The starting design is a 63-residue minibinder set against a 2Fe-2S ferredoxin-type domain-containing protein.

Target sequence: MKLLKLIINGRQHTKAVSPSMTLLDFLREELNLTGTKNGCDKGACGCCSVMIDGKPMLSCLLPAMEAEGTAITTIEGIAKGNELHPVQEAMIEMGAIQCGFCTPAMVINGVHMLAKNNNPGDDEVKECISATVCRCTGYNSIEKAMHLAASKMREAAHDGS

Starting design: GYQAVMEIIKDKNGILYLRMYDRDEESVMPVDEVLAQLKAMGMDDETIELYKKMWERYAERYN

The binder's first strand hydrogen-bonds to the backbone of target S20. Its first helix sits against target K42, G43, L58 and L61, while its second runs past target M57 and L62 toward P19, P63 and E66. All structures and binding effects described here are computed predictions, not measurements. Each step mutates the binder and is compared with the working design, the best one so far.

## Step 1: positions 37 and 47

Binder Q37 hydrogen-bonds to the backbone of target K42 and G43, and binder T47 rests on target M57. What does Q37→F/T47→D do?

Result: Predicted binding is greatly reduced, and the model cannot place the binder reliably. Phenylalanine cannot make glutamine's hydrogen bonds, and aspartate brings charge to a hydrophobic contact; either could be responsible.

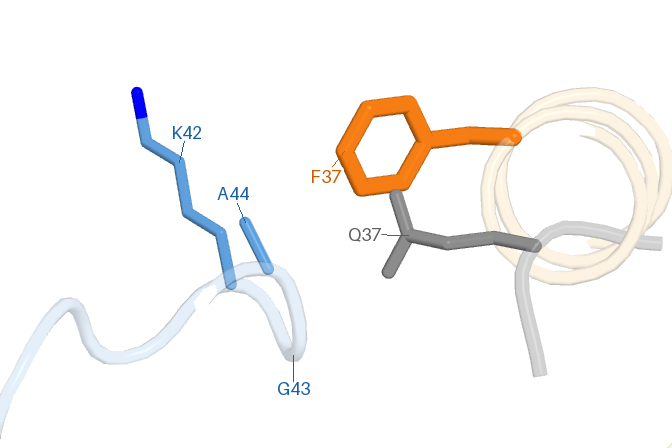
Q37→F beside target K42, G43 and A44, with the old side chain gray, the new one orange and target residues blue. The close-ups each come from a single predicted structure, whose polar contacts are dashed; the text counts only contacts that most of the models share.

## Step 2: positions 5 and 44

Binder V5 touches target S20, and binder D44 forms a salt bridge with target K116. How does V5→I/D44→Q fare?

Result: Predicted binding is essentially unchanged, and the starting design stays. I5 keeps the contact with target S20, while Q44 finds no lasting partner. The salt bridge therefore seems dispensable.

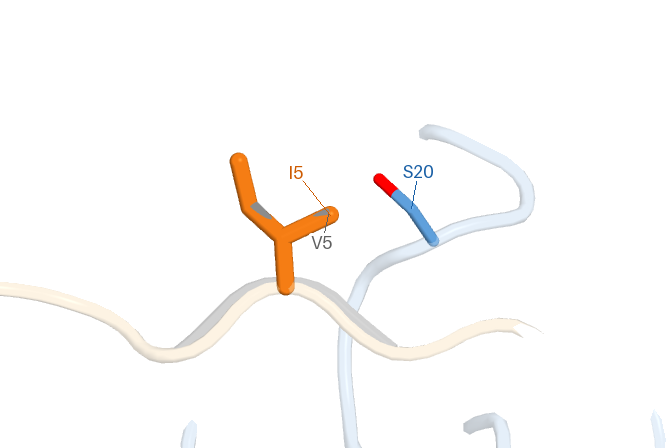
V5→I next to target S20.

## Step 3: positions 54 and 55

Binder M54 lies against target L62 and E66, and binder W55 hydrogen-bonds to the backbone of target L61. What follows from M54→F/W55→F?

Result: The variant is less likely to bind, by the model. F54 adds a contact with target M57, but F55 only grazes target L61. Phenylalanine lacks tryptophan's ring NH, and the missing hydrogen bond may outweigh the extra packing.

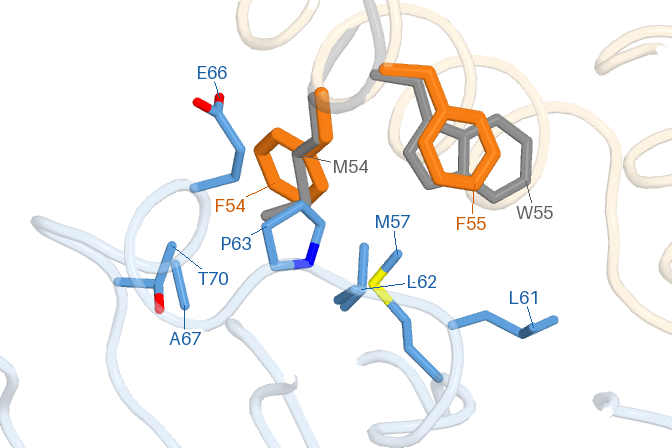
M54→F/W55→F among target M57, L61, L62 and E66.

## Step 4: positions 47 and 55

Binder T47 contacts target M57, and binder W55 bonds to the backbone of target L61. What happens with T47→S/W55→M?

Result: Predicted binding is reduced. S47 only brushes the target, and M55 contacts target P63. Binder Y51 shifts its hydrogen bond from the backbone of target L58 to that of L61. Losing threonine's methyl group, tryptophan's hydrogen bond or both probably loosens the fit.

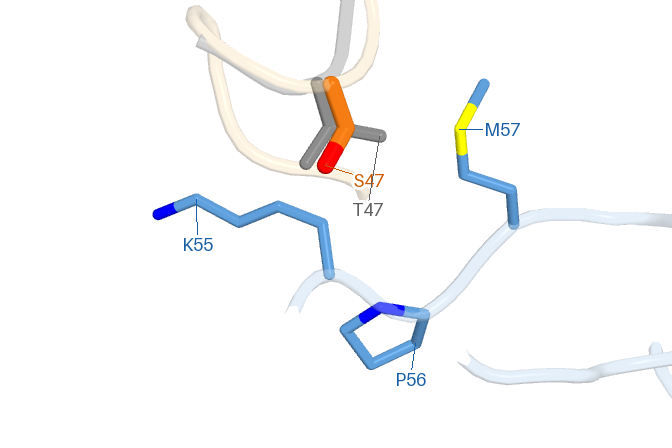
T47→S near target K55, P56 and M57.

## Step 5: positions 18 and 62

Binder L18, on the second strand, hardly reaches target L61, while binder Y62 covers target P19 and M65. What is the effect of L18→A/Y62→R?

Result: By the model, this variant is far less likely to bind. A18 has no lasting target contact, and R62 keeps target P19 but loses M65. These changes hardly explain so large a drop; L18 may help support the binder's own fold.

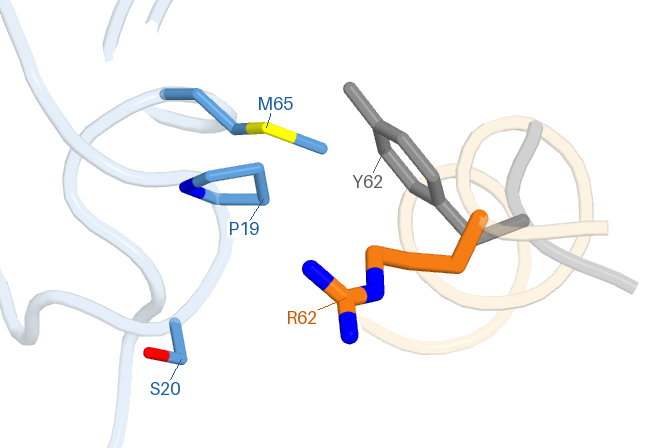
Y62→R beside target P19, S20 and M65.

## Step 6: positions 3 and 58

Binder Q3 touches target D25. Binder Y58 hydrogen-bonds to the backbone of target P19 and lies against P19, P63, M65 and E66. How does Q3→K/Y58→V compare?

Result: Predicted binding is reduced. K3 touches target M21 and forms a salt bridge with target E30, but V58 retains only target P63. Valine is probably too small to fill this site, and its side chain cannot hydrogen-bond.

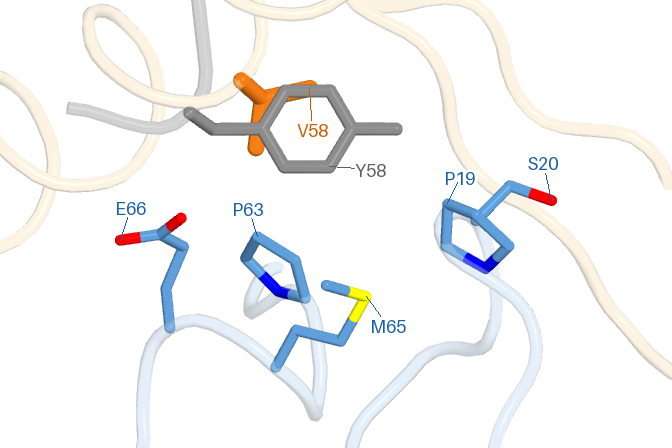
Y58→V with target P19, P63, M65 and E66.

## Step 7: positions 44 and 46

Binder D44 pairs with target K116, and binder E46 sits against target K55. What does D44→P/E46→K do?

Result: The model finds this variant less likely to bind. Neither new residue holds a target contact. Since step 2 tolerates losing the salt bridge, likelier causes are repulsion between binder K46 and target K55, or proline constraining the loop.

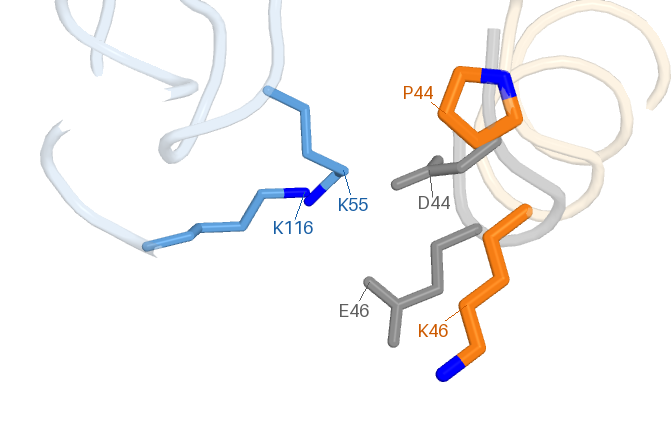
D44→P/E46→K with target K55 and K116.

## Step 8: positions 38 and 58

Binder L38 nestles against target L58 and L61, and binder Y58 spans target P19, P63, M65 and E66. What comes of L38→E/Y58→N?

Result: Predicted binding is sharply reduced, with no dependable placement of the binder. Glutamate would put a charge against two leucines, and asparagine would leave much of the tyrosine's site empty. Both plausibly contribute.

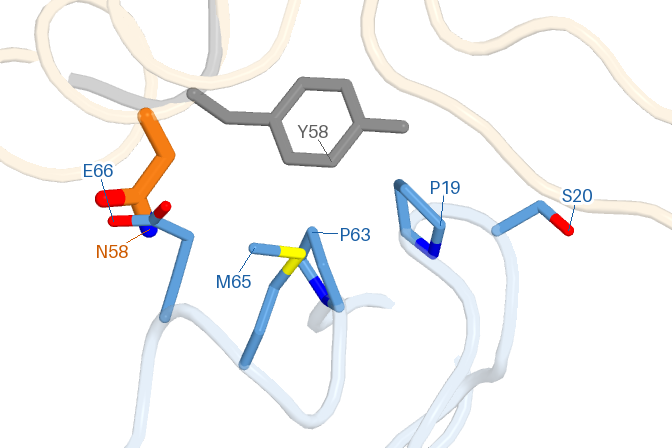
Y58→N laid onto the working design's pose, with target P19, P63, M65 and E66.

## Step 9: positions 5 and 54

Binder V5 touches target S20, and binder M54 contacts target L62 and E66. How does V5→L/M54→H fare?

Result: Predicted binding stays about the same, and the starting design is kept. L5 still touches target S20. H54 preserves methionine's contacts and hydrogen-bonds to the side chain and backbone of target E66. However, binder R61 loses its salt bridge to that glutamate and binder L38 loses target L58, so gains and losses may cancel.

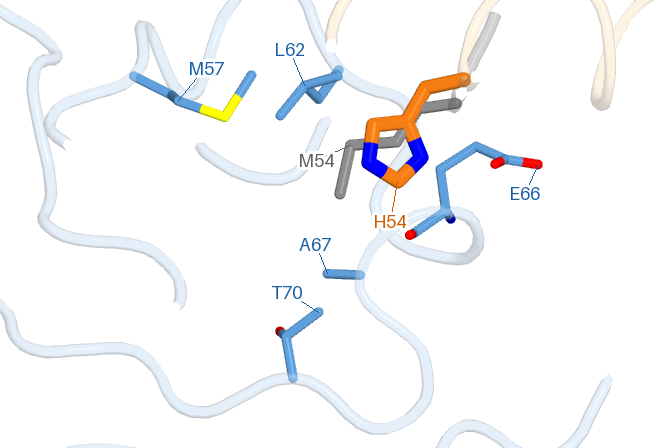
M54→H near target M57, L62 and E66.

## Step 10: positions 51 and 57

Binder Y51 lies on target M57 and L62 and hydrogen-bonds to the backbone of target L58. Binder R57 holds target E66 through a salt bridge and a hydrogen bond to its backbone. What follows from Y51→K/R57→Y?

Result: The variant is much less likely to bind, by the model, which finds no convincing pose. Lysine probably suits the hydrophobic patch poorly, and tyrosine cannot replace arginine's charge. Their separate effects are unknown.

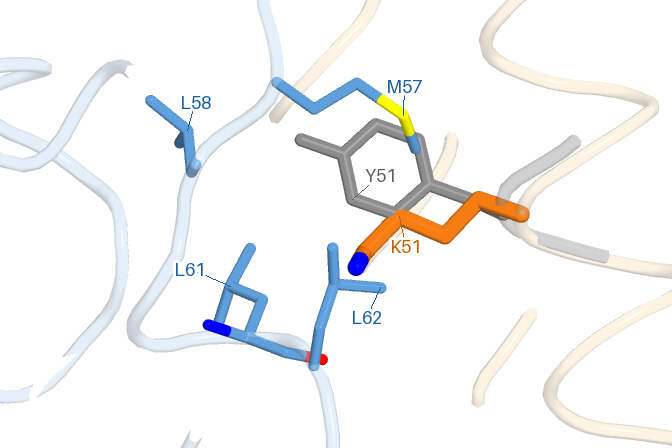
Y51→K laid onto the working design's pose, with target M57, L58, L61 and L62.

## Step 11: positions 3 and 62

Binder Q3 contacts target D25, and binder Y62 rests on target P19 and M65. What happens with Q3→Y/Y62→V?

Result: Predicted binding is practically unchanged, so neither mutation is kept. Y3 still meets target D25, while V62 only skims target P19 and M65. Binder R61 now lies against target M65 and E66, perhaps compensating. A ring at binder position 62 appears optional.

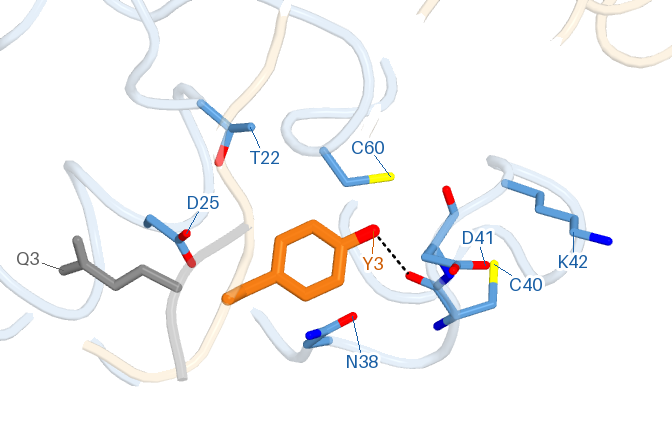
Q3→Y near target T22, D25, N38 and D41.

## Step 12: positions 3 and 58

Binder Q3 touches target D25, while binder Y58 bonds to the backbone of target P19 and contacts P19, P63, M65 and E66. What does Q3→H/Y58→W do?

Result: Predicted binding is improved, and this becomes the working design. H3 touches target D25 and E29. W58 keeps the hydrogen bond and the contacts with target P19, P63 and E66. Its broader ring may fit the prolines better, though the gain cannot be assigned to either mutation alone.

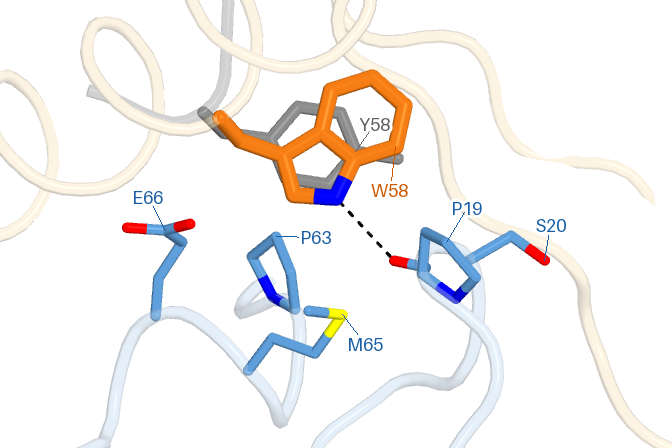
Y58→W with target P19, P63, M65 and E66.

## Step 13: positions 46 and 50

In the working design, binder E46 forms a salt bridge with target K55, and binder L50 rests on target M57. How does E46→K/L50→N compare?

Result: Predicted binding is greatly reduced, and no reliable pose emerges. As in step 7, binder K46 would face a like charge. Short, polar asparagine may also cover target M57 poorly and weaken the binder's helix.

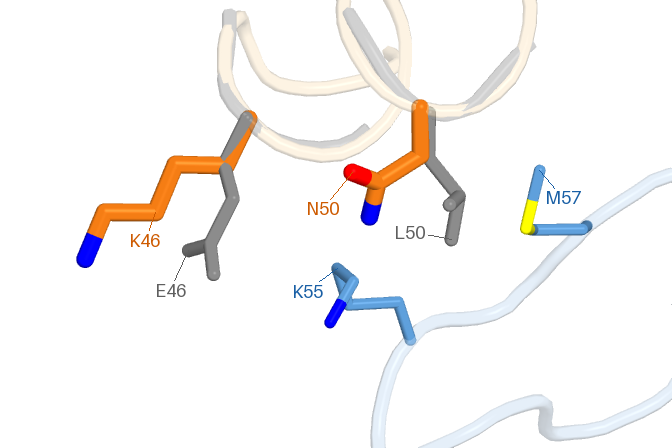
E46→K/L50→N laid onto the working design's pose, with target K55 and M57.

## Step 14: positions 37 and 38

Binder Q37 now hydrogen-bonds to the backbone of target G43, and binder L38 contacts target L58 and L61. What is the effect of Q37→M/L38→M?

Result: This variant is less likely to bind, by the model. M37 has no lasting target contact, and M38 only grazes target L61. Binder M41 and M43 also lose target L58. The first helix seems to need its polar anchor, leucine's branched shape or both.

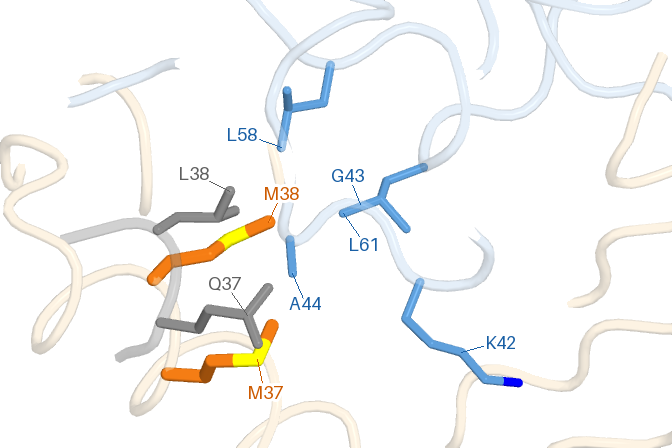
Q37→M/L38→M with target K42, G43, L58 and L61.

## Step 15: positions 54 and 58

Binder M54 contacts target L62 and E66. Binder W58 lies on target P19, P63 and E66, bonding to the backbone of P19. What comes of M54→N/W58→S?

Result: By the model, the variant is far less likely to bind, and its position on the target is uncertain. Small polar residues on neighboring helix turns probably strip away too much packing surface.

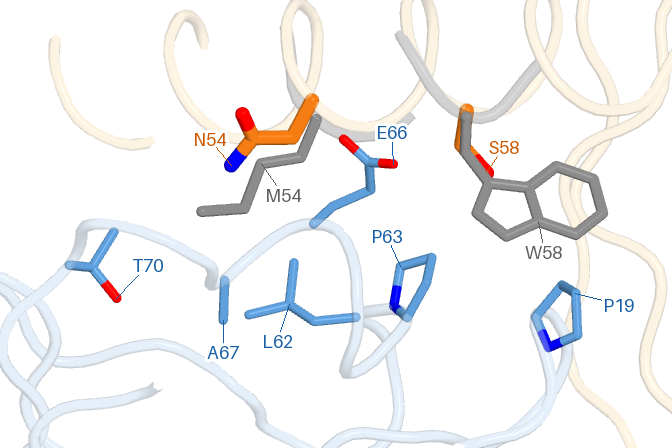
M54→N/W58→S laid onto the working design's pose, with target P19, L62, P63 and E66.

## Step 16: positions 54 and 58

Binder M54 and W58 together cover target P19, L62, P63 and E66. How does M54→Y/W58→Y fare?

Result: Predicted binding is reduced. Y58 makes the same contacts as tryptophan, and Y54 adds target M57, but binder T47 loses target M57 and binder M41 loses target L58. A six-membered ring at position 54 may crowd the interface, as it may in step 3, though giving up W58 could also explain the result.

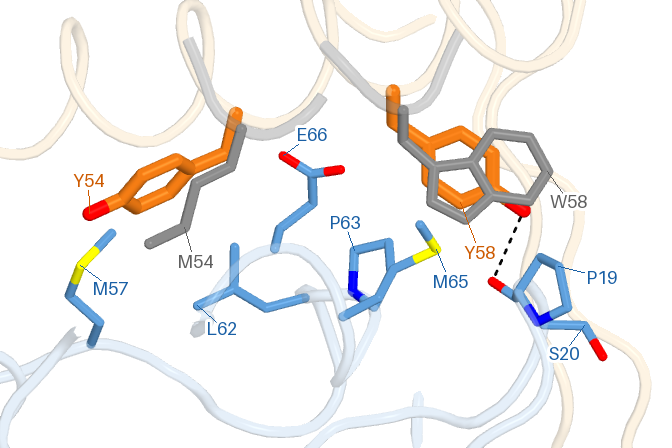
M54→Y/W58→Y with target P19, M57, L62, P63 and E66.

## Step 17: positions 4 and 50

The backbone of binder A4 hydrogen-bonds to target D25, and binder L50 touches target M57. What happens with A4→R/L50→E?

Result: Predicted binding is essentially unchanged, and the working design stays. R4 forms salt bridges with target D25 and D41, while E50 still lies against target M57, perhaps because it is longer than the asparagine of step 13. Both mutations may be neutral, or one may offset the other.

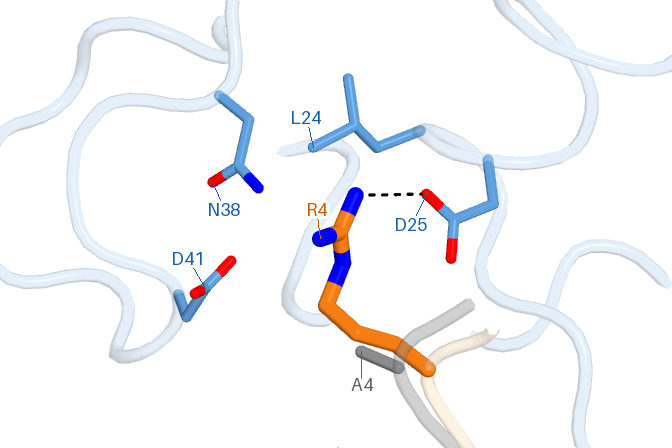
A4→R near target D25, N38 and D41.

## Step 18: positions 6 and 37

Binder M6 makes a backbone-to-backbone hydrogen bond with target S20 and contacts target T22, L61, L62 and P63. Binder Q37 bonds to the backbone of target G43. What does M6→V/Q37→R do?

Result: The variant is more likely to bind, by the model, and becomes the working design. V6 keeps all of methionine's contacts except target L61, which binder M20 and Y51 now lie against. R37 bonds to the backbone of target K42, and binder E7 reaches target S20. Valine's preference for strands and arginine's long, hydrogen-bonding side chain may both help, but neither is tested alone.

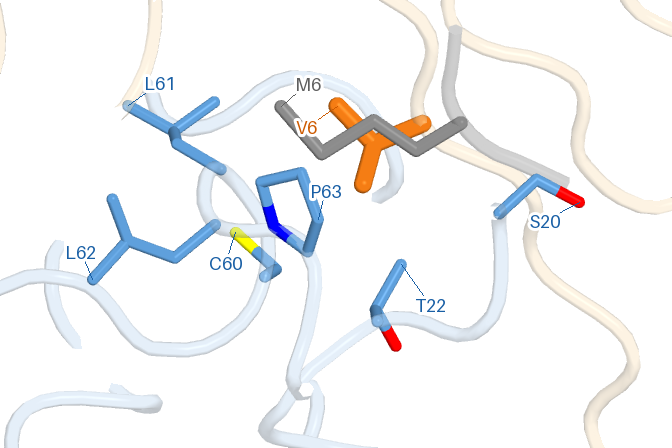
M6→V with target S20, T22, L61, L62 and P63.

## What the predictions favor

The best design overall comes from step 18 and carries Q3→H/M6→V/Q37→R/Y58→W. Its predicted binding is greatly improved over the start, and the model is confident in its interface.

Final design: GYHAVVEIIKDKNGILYLRMYDRDEESVMPVDEVLARLKAMGMDDETIELYKKMWERWAERYN

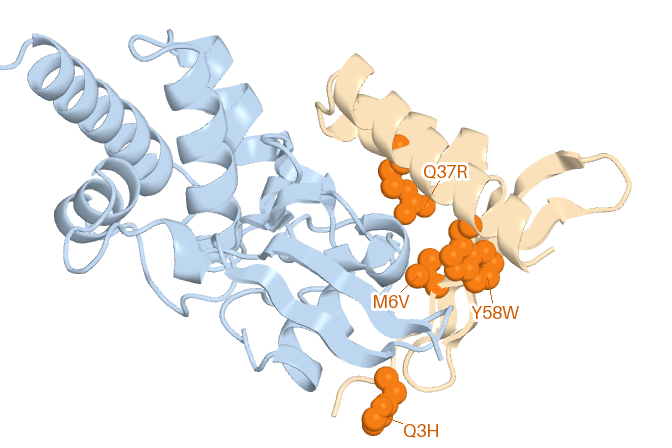
The final complex, with the target pale blue, the binder pale orange and side chains that differ from the start as orange spheres.

Because mutations come in pairs, preferences at single positions are inferences. The predictions favor covering the hydrophobic patch of target M57, L58, L61, L62 and P63 while hydrogen-bonding to the exposed backbone around it. On the binder's second helix, Y51, W55 and W58 do both jobs, bonding to target L58, L61 and P19 respectively. Binder R57 supplies a positive charge for target E66, and position 54 accepts methionine or histidine.

Elsewhere on the binder, the predictions favor leucine at 38, threonine at 47, a long hydrogen-bond donor at 37 and a hydrophobic strand residue such as valine at 6. Binder positions 3, 4, 5 and 44 look more forgiving, and extra salt bridges do not guarantee improved predicted binding.

Changes to avoid in the binder, by the model, are small residues at 58, loss of the tryptophan at 55, charges at 38, 47 or 51, phenylalanine or tyrosine at 54, and lysine at 46 opposite target K55.